Q: The target is an HTH crp-type domain-containing protein from Sutterella, possibly just one domain of it.

Target sequence: MEGMLLNDLLPVDMRLARIIDTLFRARGESLSERLKPVPVPVTVLQLAEMVHADRAFLSRILSKWREAECFERKGRRLLFSRAIFDICLCLEGRERLVRAPHP

Starting binder: GEEEEEEEEYILLEFVKSTVSKRLKKNGVSEKQIKKVLNMITPTFFLFVRFLKEHPHDFSSDIENFFLLFSEMSEDIIEQIKQ

A: Every structure and outcome discussed here is computed rather than measured.

Q: If we make Ser61Lys in the binder, do we lose predicted affinity?

A: No, it is kept. Neither serine nor lysine makes steady contact with the target from this loop position. The starting design remains the incumbent.

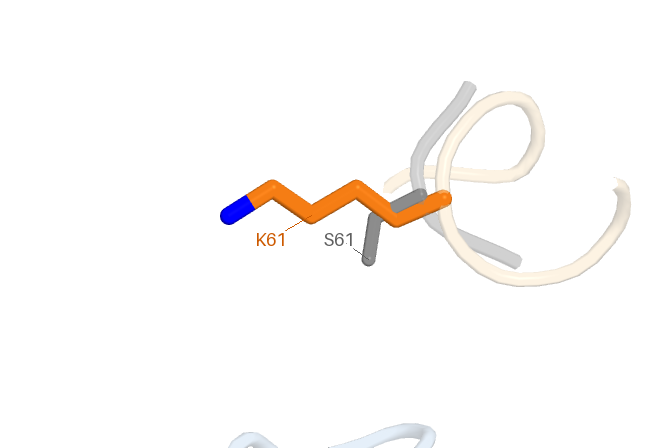
Ser61Lys, with no target residue close enough to draw; close-ups show old side chains gray, new ones orange and target residues blue. In every panel, a dashed line is a polar contact in that particular model; the text goes by what most predictions agree on, which may be fewer bonds.

Q: If the binder carried Leu47Met, would its predicted binding get stronger?

A: No, it would stay about the same. Both hydrophobic side chains rest against target Glu49 and Met50 from the binder's second helix. The incumbent keeps leucine.

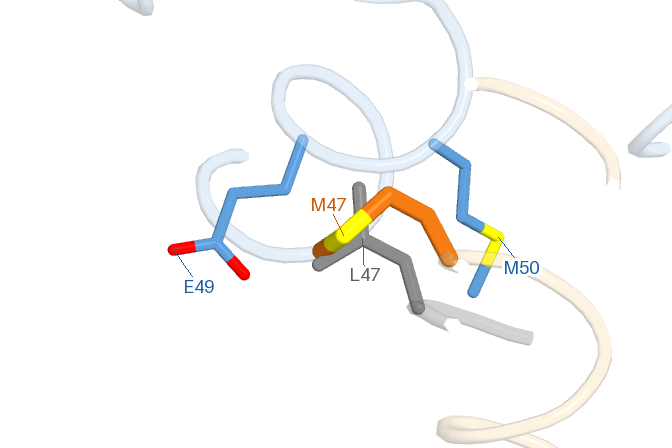
Leu47Met with target Glu49 and Met50.

Q: Would Ile77Phe tighten or loosen the modelled grip?

A: Loosen it. Ile77, in the binder's third helix, nestles against target Leu9 and Leu10. The variant has no reliable pose, perhaps because a rigid ring is too bulky there. Isoleucine stays.

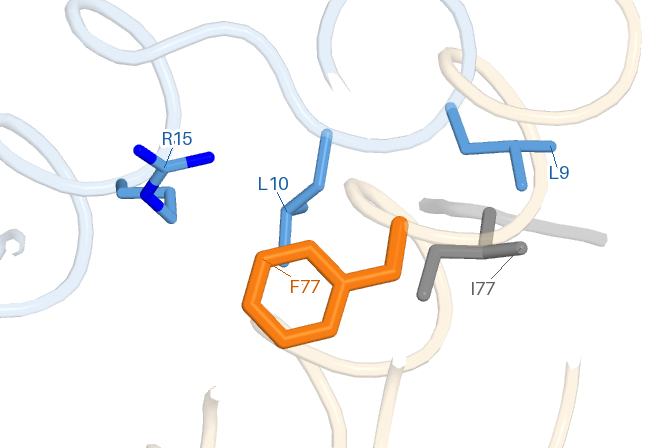
Ile77Phe laid onto the earlier pose, with target Leu9, Leu10 and Arg15.

Q: Comment on whether Lys32Glu favours or disfavours predicted binding.

A: It does neither. Reversing this charge in the second helix removes a salt bridge to target Glu2, which suggests that pairing contributes little. The incumbent stands.

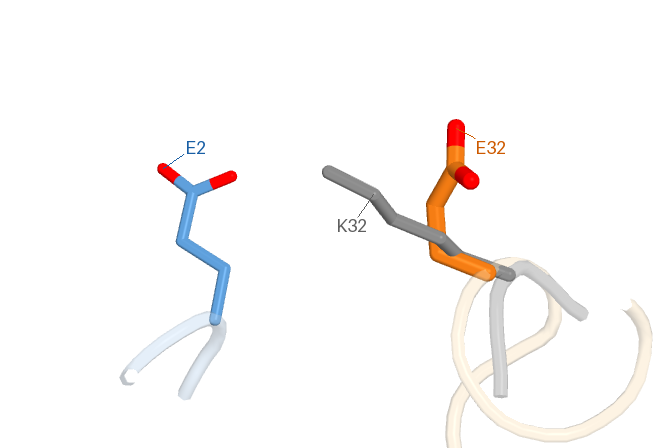
Lys32Glu with target Glu2.

Q: Is Glu72Tyr a predicted upgrade?

A: No, a downgrade, so glutamate stays. From the third helix it forms salt bridges with target Arg18 and Arg25, despite lying near the negative Asp21. The variant cannot be placed with confidence, plausibly because neutral tyrosine cannot replace that charge pairing.

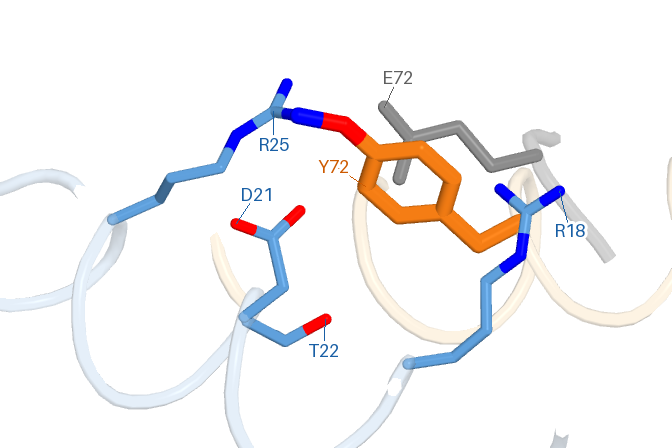
Glu72Tyr with target Arg18, Asp21, Thr22 and Arg25.

Q: Does Met40Asp cost us predicted affinity?

A: Yes, affinity falls. Met40, in the second helix, lies against target Arg15. Aspartate might seem a natural partner for arginine, but the variant's pose is uncertain. Methionine's long, nonpolar reach probably suits this spot better, and it is retained.

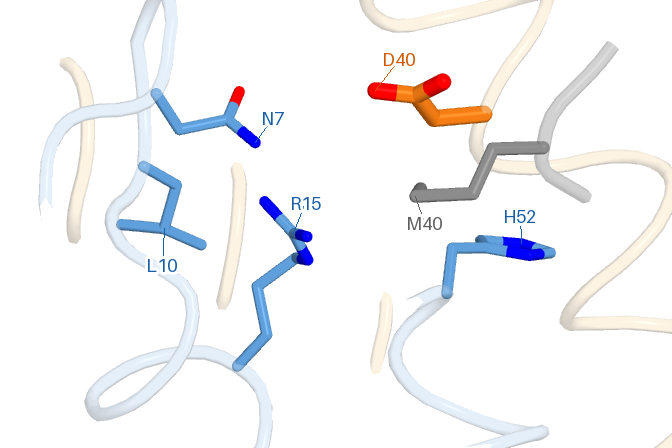
Met40Asp with target Asn7, Leu10, Arg15 and His52.

Q: With Lys32Pro, would binding be expected to strengthen?

A: No, it would be much the same. The salt bridge to target Glu2 disappears again, as does binder His57's hydrogen bond to target Arg27. Both seem dispensable, and even helix-disrupting proline is tolerated here. The incumbent is unchanged.

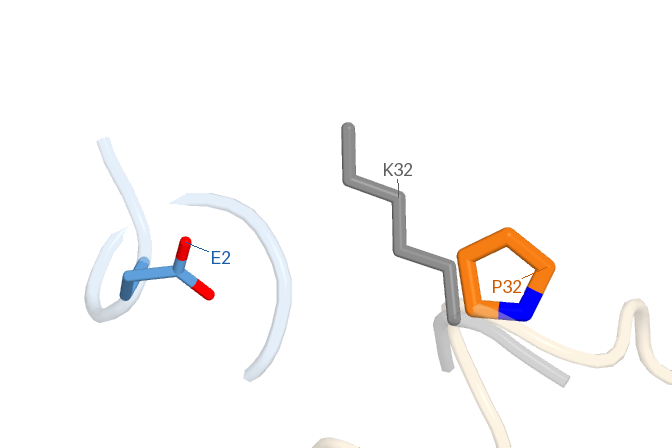
Lys32Pro with target Glu2.

Q: Would Met73Glu make the predicted hold tighter or looser?

A: Looser. Met73, in the third helix, fits against target Leu10, Arg15 and Arg18, and with glutamate no dependable pose emerges. Arginine side chains have greasy stems, so this site may need hydrophobic packing more than an opposite charge. Methionine stays.

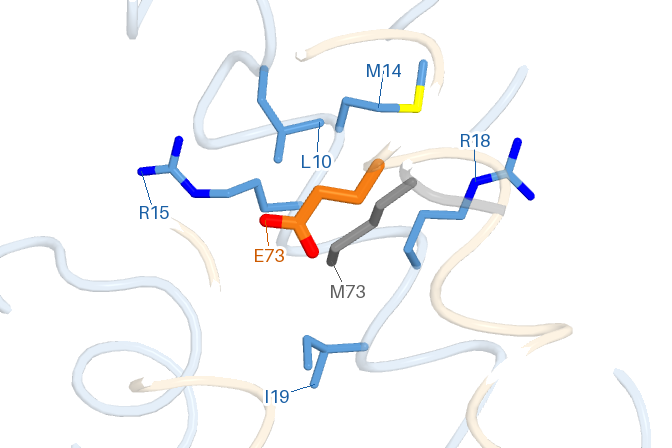
Met73Glu laid onto the earlier pose, with target Leu10, Met14, Arg15, Arg18 and Ile19.

Q: Does Leu68Asn favour or disfavour binding in the model?

A: Neither. Leu68, in the third helix, only grazes target Arg25, and asparagine finds no steady partner. Binder Met40, Leu47 and His57 also lose contacts with target Arg15, Met50 and Arg27 respectively, at no evident cost. The starting design is still the incumbent.

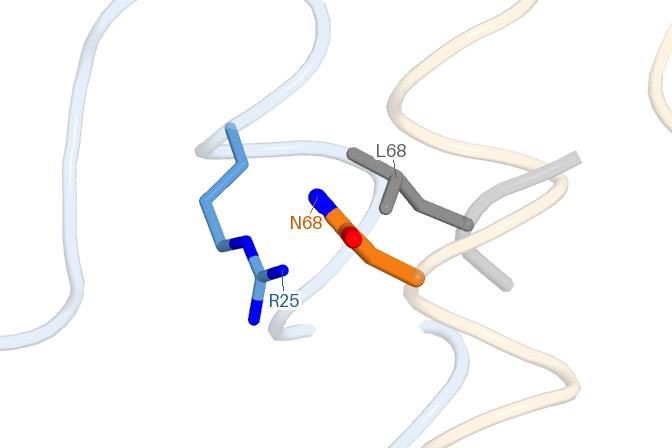
Leu68Asn with target Arg25.

Q: Is Leu47Ala expected to be an upgrade?

A: Yes, an upgrade, and the new incumbent. Alanine still touches target Glu49 and Met50, while binder His57 loses its hydrogen bond to target Arg27. The contacts don't explain the gain, though with methionine making no difference, a small side chain may simply fit more easily.

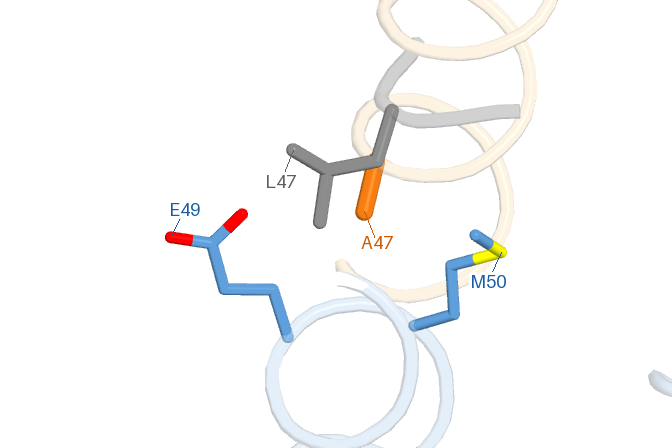
Leu47Ala with target Glu49 and Met50.

Q: If we now make Phe48Thr, does predicted affinity drop?

A: No, it rises greatly, and this variant becomes the incumbent. Phenylalanine, in the second helix, presses on target Thr22, Leu23 and Met50; threonine keeps only Met50. Binder Asn65 also stops packing against target Ala26. Lost contacts alone cannot explain this, but the ring may have been crowding the interface.

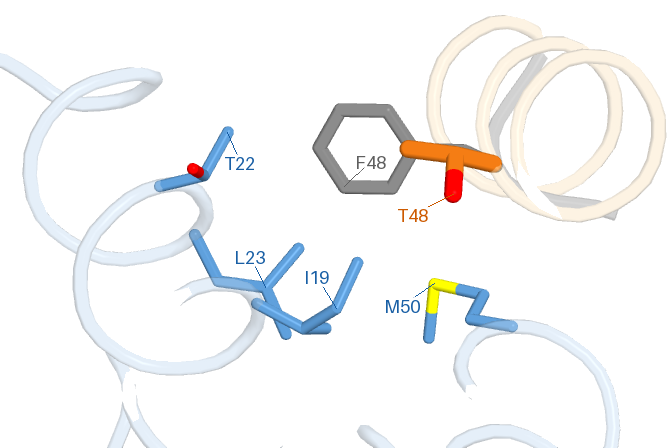
Phe48Thr with target Ile19, Thr22, Leu23 and Met50.

Q: If the binder carried Gln80Tyr, would modelled binding get stronger?

A: No, it would weaken, so the incumbent stands. Near the third helix's end, glutamine touches target Leu9 and hydrogen-bonds to Arg96. Tyrosine keeps Leu9 and reaches target Pro11 and Glu95, while binder Leu69 gains target Thr22. The added packing apparently fails to offset the lost bond or the ring's bulk.

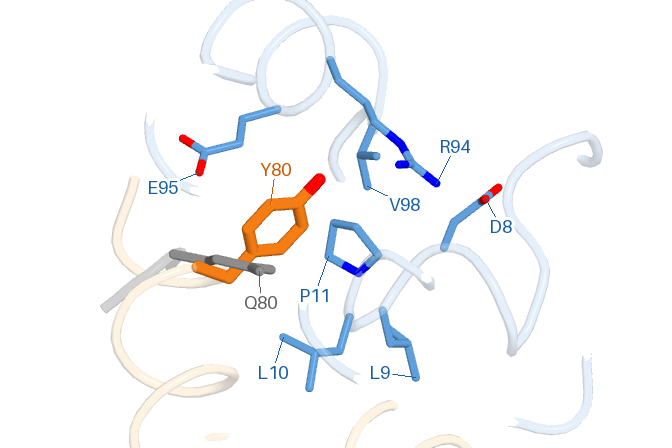
Gln80Tyr with nearby target residues, including Leu9, Pro11 and Glu95.

Q: Would Leu52Ile/Leu69Phe/Ile77Ser tighten or loosen the predicted grip?

A: Loosen it greatly, and none is kept. In the incumbent, Leu52 of the second helix brushes target Leu23 and Ala26, Leu69 of the third meets target Arg18 and Ile19, and Ile77 covers target Leu9 and Leu10. The variant has no trustworthy pose. Serine may strip away hydrophobic packing and phenylalanine may crowd, but the blame cannot be apportioned.

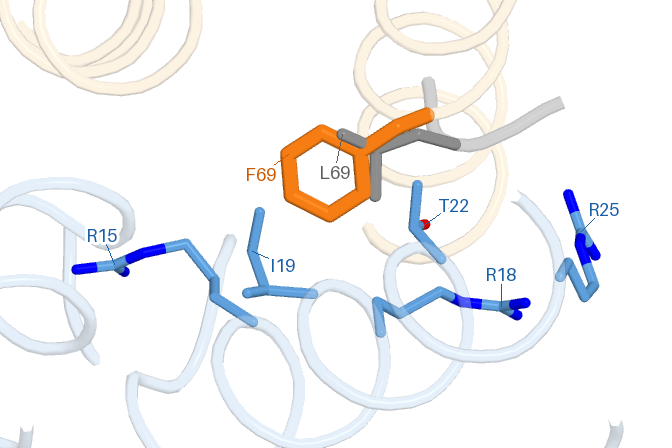
Leu69Phe with target Arg15, Arg18, Ile19, Thr22 and Arg25.

Q: Comment on whether Asn65Val helps or hinders predicted binding.

A: It helps, giving a new incumbent. In the third helix, asparagine skims target Thr22, Arg25 and Ala26, and valine only Thr22 and Ala26. Elsewhere, binder His55 gains a hydrogen bond to the target's Pro41 backbone, and binder Asp58 bonds through its backbone to target Arg27 and touches Val40. Binder Thr48 leaves target Met50, and Glu72 moves away from target Asp21. The benefit may therefore be indirect, through a better-seated loop.

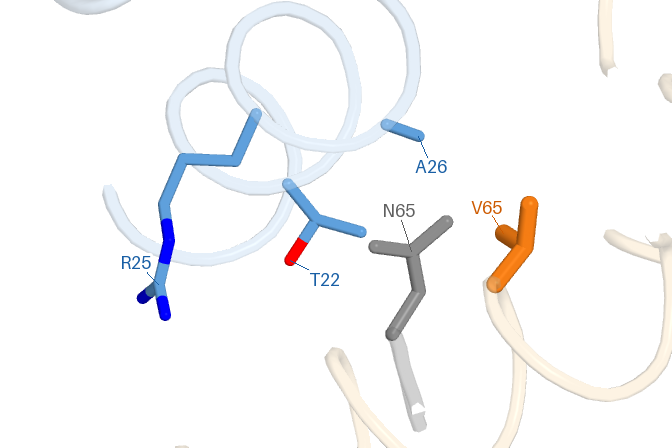
Asn65Val with target Thr22, Arg25 and Ala26.

Q: Is Leu68Pro/Gln80Lys/Lys82Asn an upgrade in the predictions?

A: Yes, and all three are carried forward. Proline keeps leucine's contact with target Arg25 but drops Thr22. Lys80 retains target Leu9 and adds Asp8, whose charge could suit it. Position 82 has no steady partner either way. The binder's loop shifts too: His57 and Asp58 engage target Ala26, the latter backbone to backbone, while Asp58 loses its Arg27 hydrogen bond and Val40 contact, and Phe59 leaves Arg27. Binder Thr48 regains target Met50. No single substitution can take the credit.

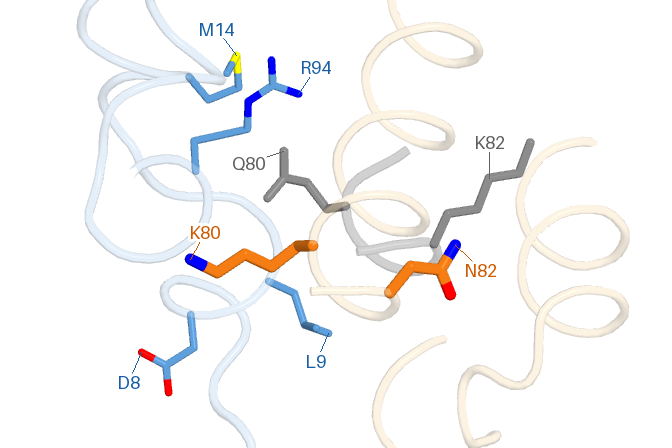
Gln80Lys/Lys82Asn with target Asp8, Leu9, Met14 and Arg94.

Q: If we make Phe51Met/Asp76Lys/Lys80Glu, do we lose predicted affinity?

A: Yes, it falls sharply, and the incumbent stands. In the second helix, Met51 keeps target Gln46 and Met50 but loses the ring's hydrophobic partners Leu23, Val40 and Val42. In the third, Lys76 turns a salt bridge with target Arg18 into a meeting of like charges and loses Met14. Glu80 leaves target Asp8 and scarcely reaches Leu9. The binder's loop also loses contacts with target Ala26 and Arg27, although binder Glu54 and Phe66 pick up target Gln46 and Thr22. Any of the three could contribute.

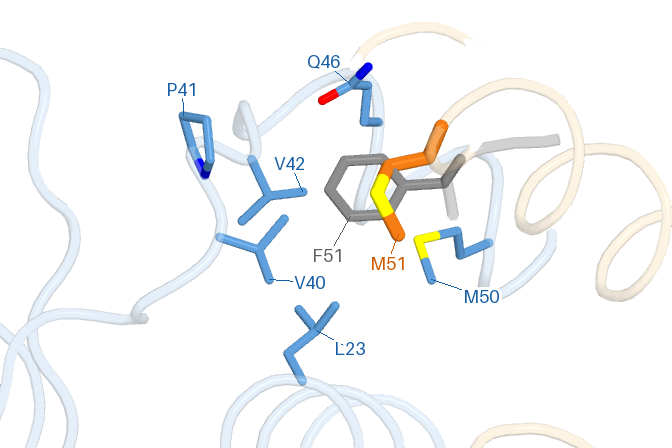
Phe51Met with target Leu23, Val40, Pro41, Val42, Gln46 and Met50.

Q: Would a binder carrying Val37Pro be expected to bind more strongly?

A: No, about equally. The pose shifts, and this second-helix position trades target Leu6 for Leu10, one hydrophobic partner for another. Binder Met40 gains target His52, and binder Glu72 ends up clear of target Asp21. Valine stays.

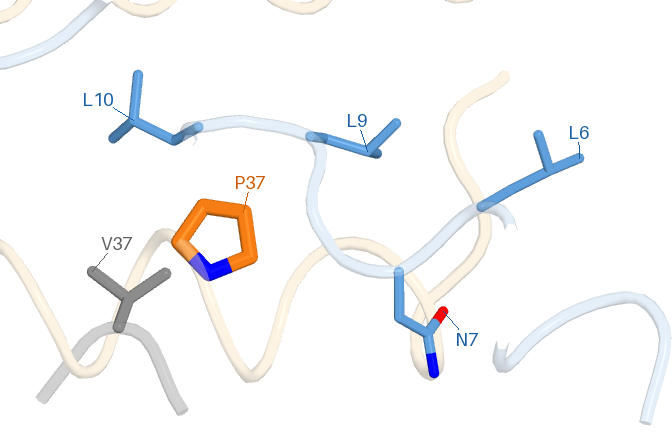
Val37Pro with target Leu6, Asn7, Leu9 and Leu10.

Q: Which design comes out best overall?

A: The one carrying Leu47Ala/Phe48Thr/Asn65Val/Leu68Pro/Gln80Lys/Lys82Asn. It has a confidently modelled interface and is predicted to bind far better than the start.

Final binder: GEEEEEEEEYILLEFVKSTVSKRLKKNGVSEKQIKKVLNMITPTFFATVRFLKEHPHDFSSDIEVFFPLFSEMSEDIIEKINQ

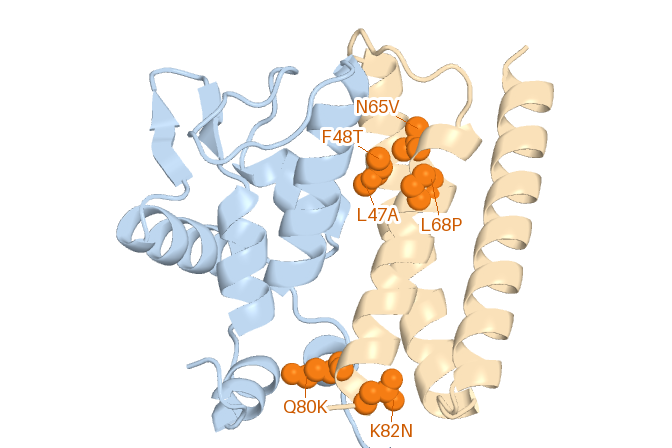
The final complex, with the target pale blue, the binder pale orange and side chains that differ from the start as orange spheres.

Q: What does this target want from a binder?

A: The predictions favour hydrophobic side chains that fit without crowding: Met40 against target Leu6 and Arg15, Met73 against Leu10, Arg15 and Arg18, and Ile77 against Leu9 and Leu10. They favour an acid at binder position 72, facing target Arg18. Binder Asp76 shares that arginine, Leu69 meets target Ile19, and Phe51 covers the patch around target Leu23, Val40 and Val42, though these three were only changed in combinations.

Small residues do best at binder positions 47 and 48, beside target Met50, and valine beats asparagine at 65, near the loop that hydrogen-bonds to the backbone of target Ala26 and Pro41. Binder positions 32 and 61 appear tolerant.

The predictions argue against acids at binder positions 40 and 73, despite the nearby arginines, against the aromatic rings tried at 48, 72, 77 and 80, and, more tentatively, against a positive charge facing target Arg18.